# Mutating an antibody Fv against a YtkA-like protein

Target, a YtkA-like protein from Alphaproteobacteria: MRVLAFLAGLSAAPALACAPDPDALALTPEATASLVAYATLAPGRLSQPFEMQLVFCGEDAPAIQRVEVSAIMPAHQHGMNYEPVVTALDDGRFSVSGMVFHMPGSWQVQVAAFGDGEPVFYTLEVEAR

Starting Fv, heavy and light variable domains: VH: QVQLVQSGGGVVQPGRSLKLSCLASGYSLTFSFMNWVKQRPGRGLEWIGRINFKDGNTHYNQDFKDRFTISRDKSKNTLYLQMNSLRPEDTAVYYCARMFLNYFADWGQGTLVTVSS VL: DIQMTQSPSTLSASVGDRVTITCKASENINNKLSWYQQKPGKAPKLLIYGASKLYTGVPSRFSGSGSGTDFTLTISSLQPDDFATYYCGQEYIPPFTFGQGTKVEVK

Computed backbone of the complex, before any changes:
Amino acid sequence: MRVLAFLAGLSAAPALACAPDPDALALTPEATASLVAYATLAPGRLSQPFEMQLVFCGEDAPAIQRVEVSAIMPAHQHGMNYEPVVTALDDGRFSVSGMVFHMPGSWQVQVAAFGDGEPVFYTLEVEAR
Amino acid sequence: QVQLVQSGGGVVQPGRSLKLSCLASGYSLTFSFMNWVKQRPGRGLEWIGRINFKDGNTHYNQDFKDRFTISRDKSKNTLYLQMNSLRPEDTAVYYCARMFLNYFADWGQGTLVTVSS
Amino acid sequence: DIQMTQSPSTLSASVGDRVTITCKASENINNKLSWYQQKPGKAPKLLIYGASKLYTGVPSRFSGSGSGTDFTLTISSLQPDDFATYYCGQEYIPPFTFGQGTKVEVK
């Protein structure tokens, strides 16, 4: 007899029917935003390129025309040496290639989503080791 | 709509102090780097410095760091510029500005400071 | 510090003219250059970022080009609303610095 040991912690998925990877990190919007943004990334060795996946959840996700990505180290006032490349995928998904954290410490990932109106800005803090 | 609303300017005598304010409405500054920019009459723009709103760490243009102090109040969503030992060449419009993705997209309306006897 | 040099300082033009403004950085700033428009009594307004990317809401007659040290703002067909002062600015390394401005005025 298999006993199902699911603890009471199963939340219903959001009514917007977007279920990001369980390892995804929620980005913080700078203002009230209709779209929730998630990032999946695994920075490897310092100074080695890594990929980030972005998922925007919400009814207006298909209206995103362009996404811009950067990162800065708050303690050093300098960002990544090269711009990453953002590639649009289906359904509010974006692949970001060429991310490089060349120094250990705290990085602030900055994301701007451009659609029909004002851009929406998001941040995510990431530690690089 | 997001806005930066400035206040605190005026006419002062040389050697006096002023504190300028910049209030954000429509968004939180918590994860923002906020900047002050000086513009003398008929002249270009000069960056004064910036503050990380989260931890209060500052970086200054060397020309300003002895007399000007940038601070913030997180609970009031407000940025400040403390200007001490004011001189006639400090007569200018002062802007607060937010930098994101390596550009200044959001600017306050500017605050005029006039230093004269 | 990175010095930014704009030319010309003043430019007289008519509606419909093609306008070109140049900006030169004293050292390599990659593409971390922005163009701003400013009208009297108003704050600067972002036009172009990343040397060539048009900011949202900016008319398509504005374009930017260049990388490294040499940059250009072009207005393909000047409109009445475009008479203003234009600044380039580098956001590569603090202290962030700006060109001295180019005033575009009615011929």

The site spanned several strands of the target and their neighbouring loops. Heavy CDR-H3 lay against the strands around target Ser70, Gln110 and Phe121, while CDR-H1 reached target Glu30 and CDR-H2 met target Gln77. The light chain faced a charged patch formed by target Arg66, Glu68 and Glu83.

All structures and binding outcomes here were computed, not measured. Residues are numbered sequentially along each chain, and those marked heavy or light belong to the antibody. Each round mutated the best design so far, called the template.

## Round 1: heavy Leu101 to Met

Heavy Leu101, in CDR-H3, packed against target Val69, Ser70, Gln110 and Ala112 and hydrogen-bonded to Gln110 through its backbone. Per the model, Met probably left recognition of the target intact, and the template stayed as it was.

Met101 added target Glu68 but gave up Ala112 and the hydrogen bond, and light Asn31 lost its bond to target Glu83. A flexible hydrophobic chain of similar size seemed an adequate substitute.

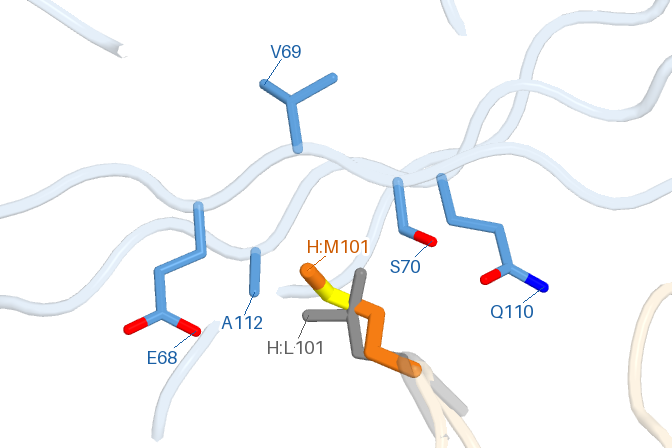
Heavy Leu101 to Met beside target Glu68, Ser70, Gln110 and Ala112, with the old side chain gray, the new one orange and target residues blue. These views use one predicted model apiece and draw its polar contacts as dashes; a bond that most other predictions lack is treated as absent in the text.

## Round 2: heavy Phe100 to Lys, light Lys53 to Asn and light Tyr55 to His

Heavy Phe100, in CDR-H3, rested on target Gln110, Val111, Phe121 and Thr123. In CDR-L2, light Lys53 formed salt bridges with target Glu68 and Glu83, and light Tyr55 grazed target Phe114, Pro119 and Phe121. This variant's predicted hold on the target was far weaker, and it was discarded.

The model could not place it reliably on the target. Putting a charge on a largely nonpolar patch and removing salt bridges were both plausible costs, but the round could not separate the mutations.

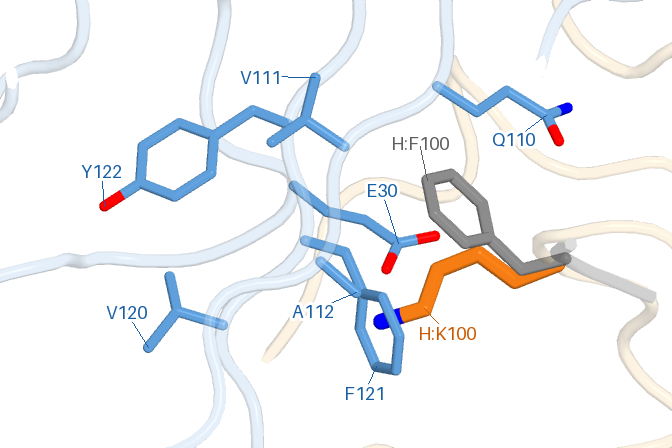
Heavy Phe100 to Lys, overlaid on the template's pose, near target Gln110, Val111 and Phe121.

## Round 3: heavy Tyr103 to Phe

Heavy Tyr103, in CDR-H3, only brushed target Phe114 and Phe121. The Phe variant was predicted to bind more strongly and became the template.

Phe103 made no consistent target contact itself. However, heavy Leu101 now reached target Glu68, the light Leu54 backbone bonded to target Arg66, and light Tyr55 settled against target Phe114. Removing a hydroxyl near the target's aromatic rings may have let the surrounding loops sit closer.

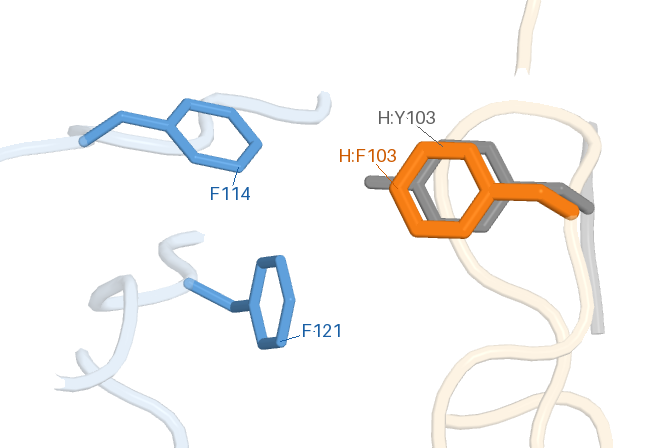
Heavy Tyr103 to Phe, with target Phe114 and Phe121.

## Round 4: heavy Phe31 to Tyr

Heavy Phe31, in CDR-H1, lay against target Thr28, Thr123 and Glu125, with a backbone hydrogen bond to target Gln108. In the model, Tyr made little difference to recognition, so the template kept Phe.

Tyr31 preserved these contacts except the one with Glu125. This polar stretch apparently accepted a hydroxyl without rewarding it.

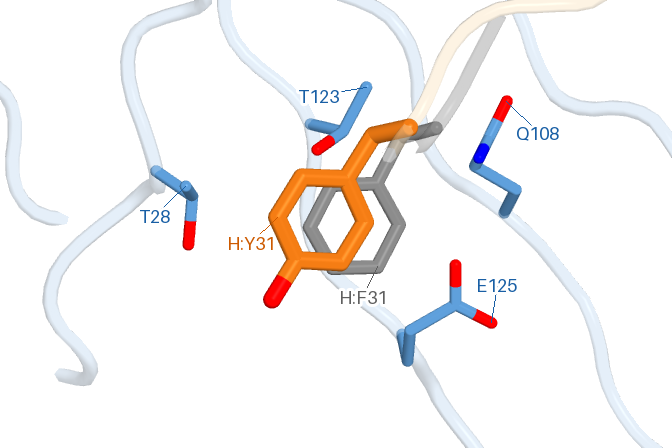
Heavy Phe31 to Tyr among target Thr28, Gln108, Thr123 and Glu125.

## Round 5: heavy Phe100 to Gly

Heavy Phe100 covered target Glu30, Gln110, Val111, Phe121 and Thr123. In the Gly variant, the computed hold on the target was far weaker, and Phe was retained.

No dependable bound arrangement emerged. Glycine removed the ring and probably loosened the loop, suggesting that Phe100 anchored the interface. Its loss alone could have accounted for round 2, although the light-chain mutations there may also have contributed.

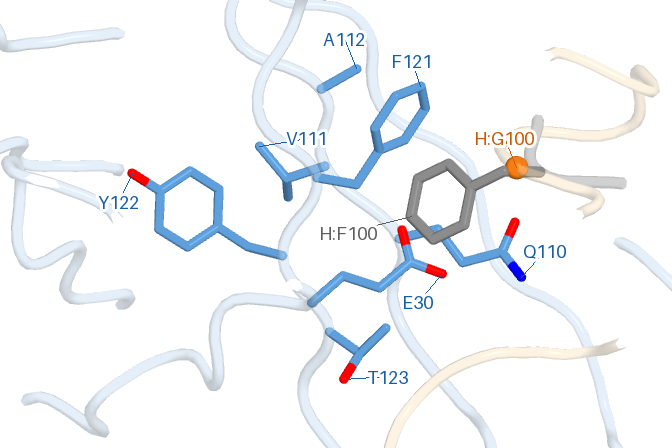
Heavy Phe100 to Gly, with target Glu30, Gln110, Val111, Phe121 and Thr123.

## Round 6: heavy Arg50 to Ile

Heavy Arg50, in CDR-H2, both packed against and hydrogen-bonded to target Gln77. With Ile, the binder was expected to bind more strongly than the template, and it was carried forward.

Ile50 kept only the packing. Nearby, heavy Phe33 gained contact with target Gln77 and Gln108, and heavy His59 bonded to the backbone of target Ala75. Replacing a long, charged side chain with a compact one probably let the neighbours approach, outweighing the lost bond.

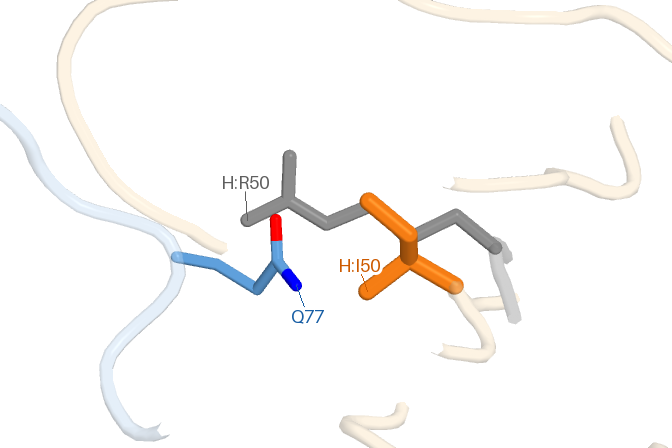
Heavy Arg50 to Ile beside target Gln77.

## Round 7: heavy Leu101 to Phe

Heavy Leu101 sat against target Glu68, Val69, Ser70, Gln110 and Ala112, its backbone still bonded to Gln110. Per the model, Phe probably impaired recognition, and Leu stayed.

The ring extended to target Val111 and Phe121, but the backbone bond disappeared. Heavy Arg98 also lost target Phe121, heavy Phe100 lost target Val111, and light Leu54 lost target Arg66. Since Met had shed the same backbone bond harmlessly, the likelier problem was a rigid, bulky ring displacing its neighbours.

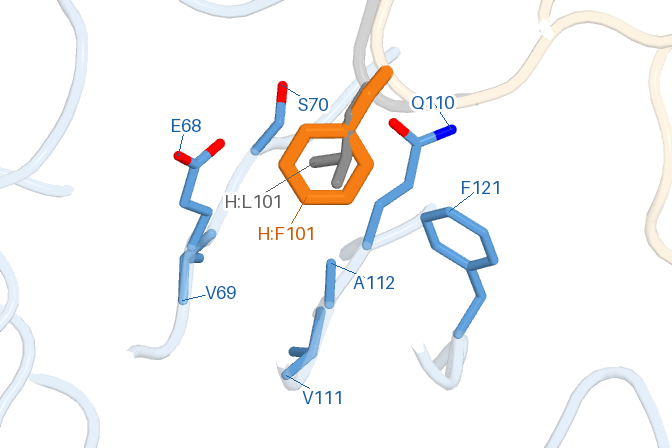
Heavy Leu101 to Phe among target Glu68, Ser70, Gln110, Val111, Ala112 and Phe121.

## Round 8: heavy Ser32 to Asn

Heavy Ser32, in CDR-H1, hydrogen-bonded to target Glu30. The Asn variant's modelled hold was essentially unchanged, and the template stood.

Asn32 had no lasting target contact, and heavy His59 slipped off target His76. The serine's bond seemed dispensable, perhaps because other heavy-chain residues also engaged Glu30.

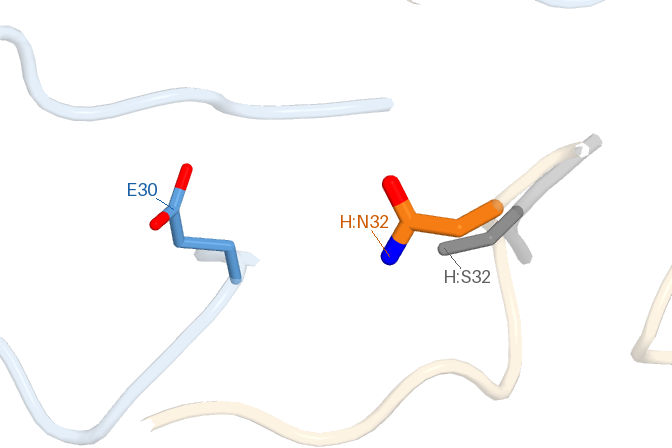
Heavy Ser32 to Asn near target Glu30.

## Round 9: heavy Tyr27 to Phe

Heavy Tyr27, in CDR-H1, leaned on target Glu30 and Ala31. The Phe variant was predicted to bind about as strongly as the template and was not adopted.

Phe27 kept Glu30 but not Ala31, and light Thr56 lost contact with target Pro119. The hydroxyl appeared to contribute little.

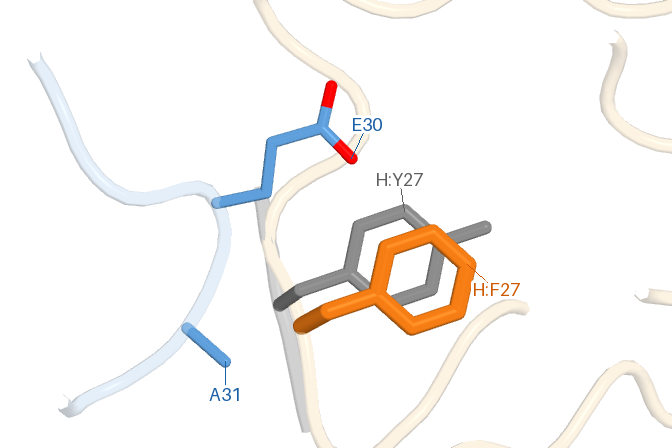
Heavy Tyr27 to Phe beside target Glu30 and Ala31.

## Round 10: light Tyr55 to Leu

Light Tyr55 packed against target Phe114. The model indicated that Leu probably impaired recognition, so Tyr remained.

Leu55 only skimmed Phe114, while light Leu54 lost its backbone bond to target Arg66 and light Thr56 left target Pro119. The longer, flat aromatic side chain probably helped seat CDR-L2 on this nonpolar patch.

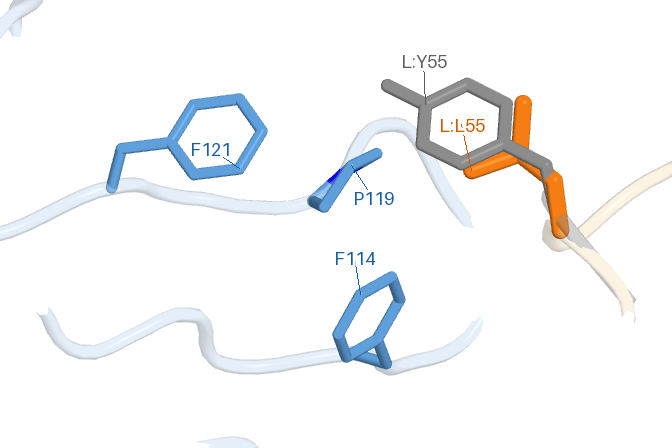
Light Tyr55 to Leu, with target Phe114, Pro119 and Phe121.

## Round 11: heavy Asn52 to Tyr

Heavy Asn52, in CDR-H2, made only glancing contact with target Pro74. In the Tyr variant, the predicted hold was stronger, and it became the template.

Tyr52 packed on Pro74 and hydrogen-bonded to target Gln108 and Glu125. It probably suited this spot by offering a ring to the proline and a hydroxyl to polar groups beyond asparagine's reach.

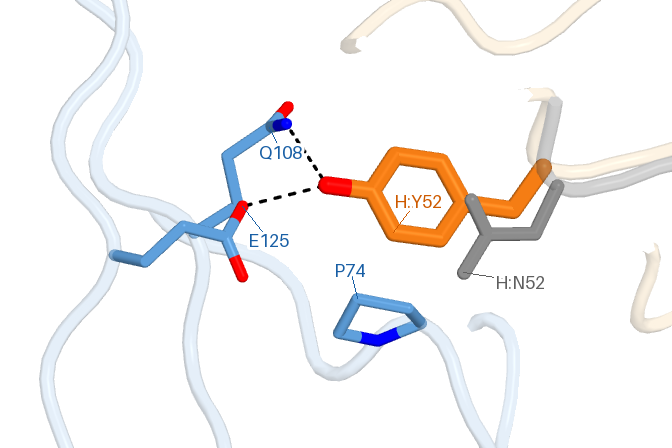
Heavy Asn52 to Tyr among target Pro74, Gln108 and Glu125.

## Round 12: heavy Phe103 to Tyr

In the current template, heavy Phe103 packed against target Phe121. With Tyr restored, the binder was computed to bind more weakly, and Phe was kept.

Tyr103 again only brushed target Phe114 and Phe121, and heavy Phe31 lost contact with target Glu125. The result agreed with round 3, supporting the inference that a hydroxyl fitted poorly beside these rings.

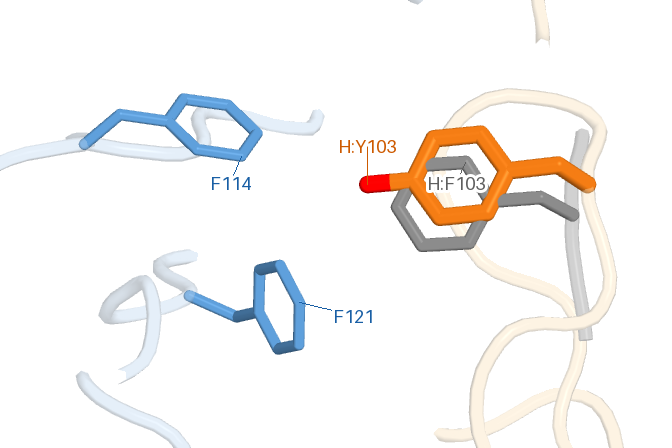
Heavy Phe103 to Tyr, with target Phe114 and Phe121.

## Round 13: heavy Phe31 to Tyr

Heavy Phe31, now in a template carrying heavy Ile50 and Tyr52, still contacted target Thr28, Gln108, Thr123 and Glu125. Per the model, Tyr probably left recognition intact, and the template was unchanged.

This time Tyr31 kept all those contacts, including the backbone bond to Gln108. As in round 4, the two rings appeared interchangeable.

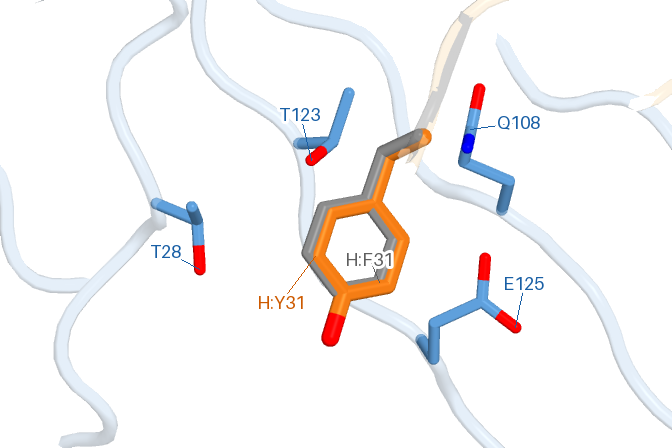
Heavy Phe31 to Tyr beside target Thr28, Gln108, Thr123 and Glu125.

## Round 14: light Asn30 to Gly

Light Asn30, in CDR-L1, lightly touched target Asn81. The Gly variant's predicted hold was about the same, and Asn stayed.

Gly30 made no regular contact with the target. So marginal an interaction probably left little to lose.

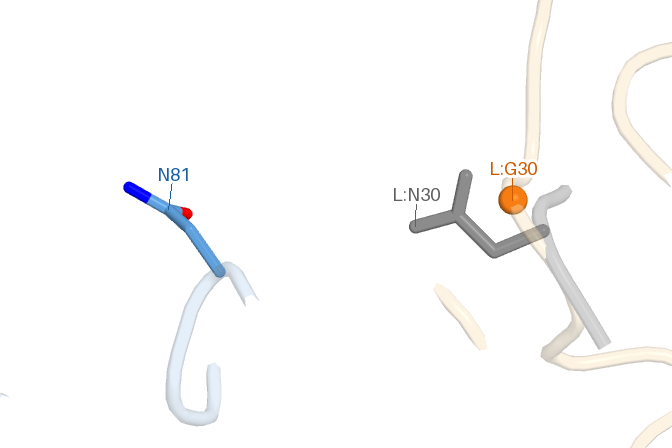
Light Asn30 to Gly near target Asn81.

## Round 15: heavy Phe33 to His, heavy Asn102 to Phe and heavy Ala105 to Pro

Heavy Phe33, in CDR-H1, packed on target Ile72, Pro74 and Gln77. In CDR-H3, heavy Asn102 grazed target Ser70, and heavy Ala105 had no stable target contact. This binder was predicted to bind more strongly than the template and replaced it.

His33 kept Ile72 and Pro74 while hydrogen-bonding to target Gln77 and Gln108. Phe102 spread over target Ser70, Ala71, Ile72 and Gly79, and Pro105 met target Phe121. Heavy Arg98 gained packing on target Glu30, but heavy Lys54 lost its salt bridge to target Glu125 and light Asn31 its bond to target Glu83. A polar ring between glutamines and added nonpolar coverage could both have helped, though no mutation could be credited individually.

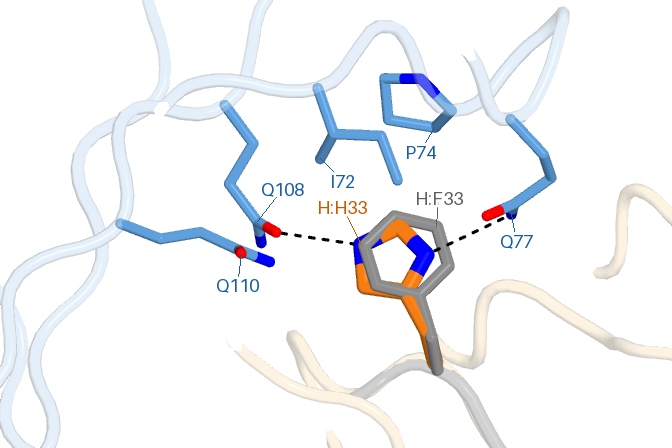
Heavy Phe33 to His among target Ile72, Pro74, Gln77, Gln108 and Gln110.

## The best design

The round 15 design was the best overall, with a confidently modelled interface and far stronger predicted binding than the start. It carried His33, Ile50, Tyr52, Phe102, Phe103 and Pro105, all in the heavy chain.

Final Fv: VH: QVQLVQSGGGVVQPGRSLKLSCLASGYSLTFSHMNWVKQRPGRGLEWIGIIYFKDGNTHYNQDFKDRFTISRDKSKNTLYLQMNSLRPEDTAVYYCARMFLFFFPDWGQGTLVTVSS VL: DIQMTQSPSTLSASVGDRVTITCKASENINNKLSWYQQKPGKAPKLLIYGASKLYTGVPSRFSGSGSGTDFTLTISSLQPDDFATYYCGQEYIPPFTFGQGTKVEVK

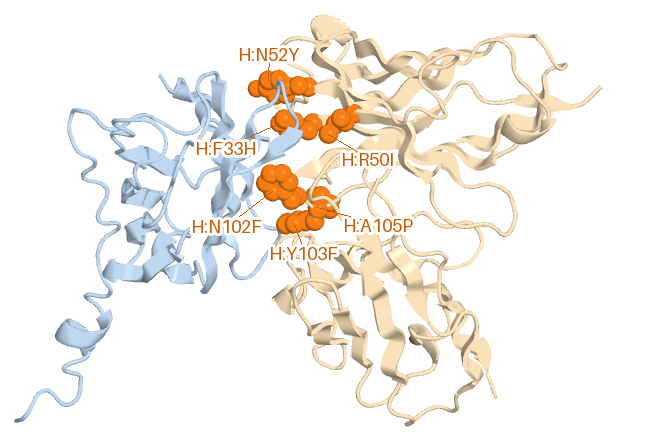
The final complex, with the target pale blue, the binder pale orange and side chains that differ from the start shown as orange spheres.

## What this target wants from a binder

The predictions favoured a hydrophobic CDR-H3 across the target's strands: Phe at heavy 100 over target Val111 and Phe121, Leu or Met at heavy 101, and Phe at heavy 103. Light 55 did better with an aromatic Tyr against target Phe114.

Around target Pro74, Gln77 and Gln108, they favoured compact Ile at heavy 50 and Tyr at heavy 52, which combined packing with hydrogen bonding. Heavy His33, Phe102 and Pro105 were supported only as a set. Salt bridges from heavy Arg98 to target Glu30 and light Lys53 to target Glu68 persisted, but neither was tested alone.

Heavy 27 and 31 accepted Phe or Tyr, and heavy 32 and light 30 tolerated the substitutions tried. The predictions argued against losing the ring at heavy 100, crowding heavy 101 with Phe, adding a hydroxyl at heavy 103 and shortening light 55 to Leu.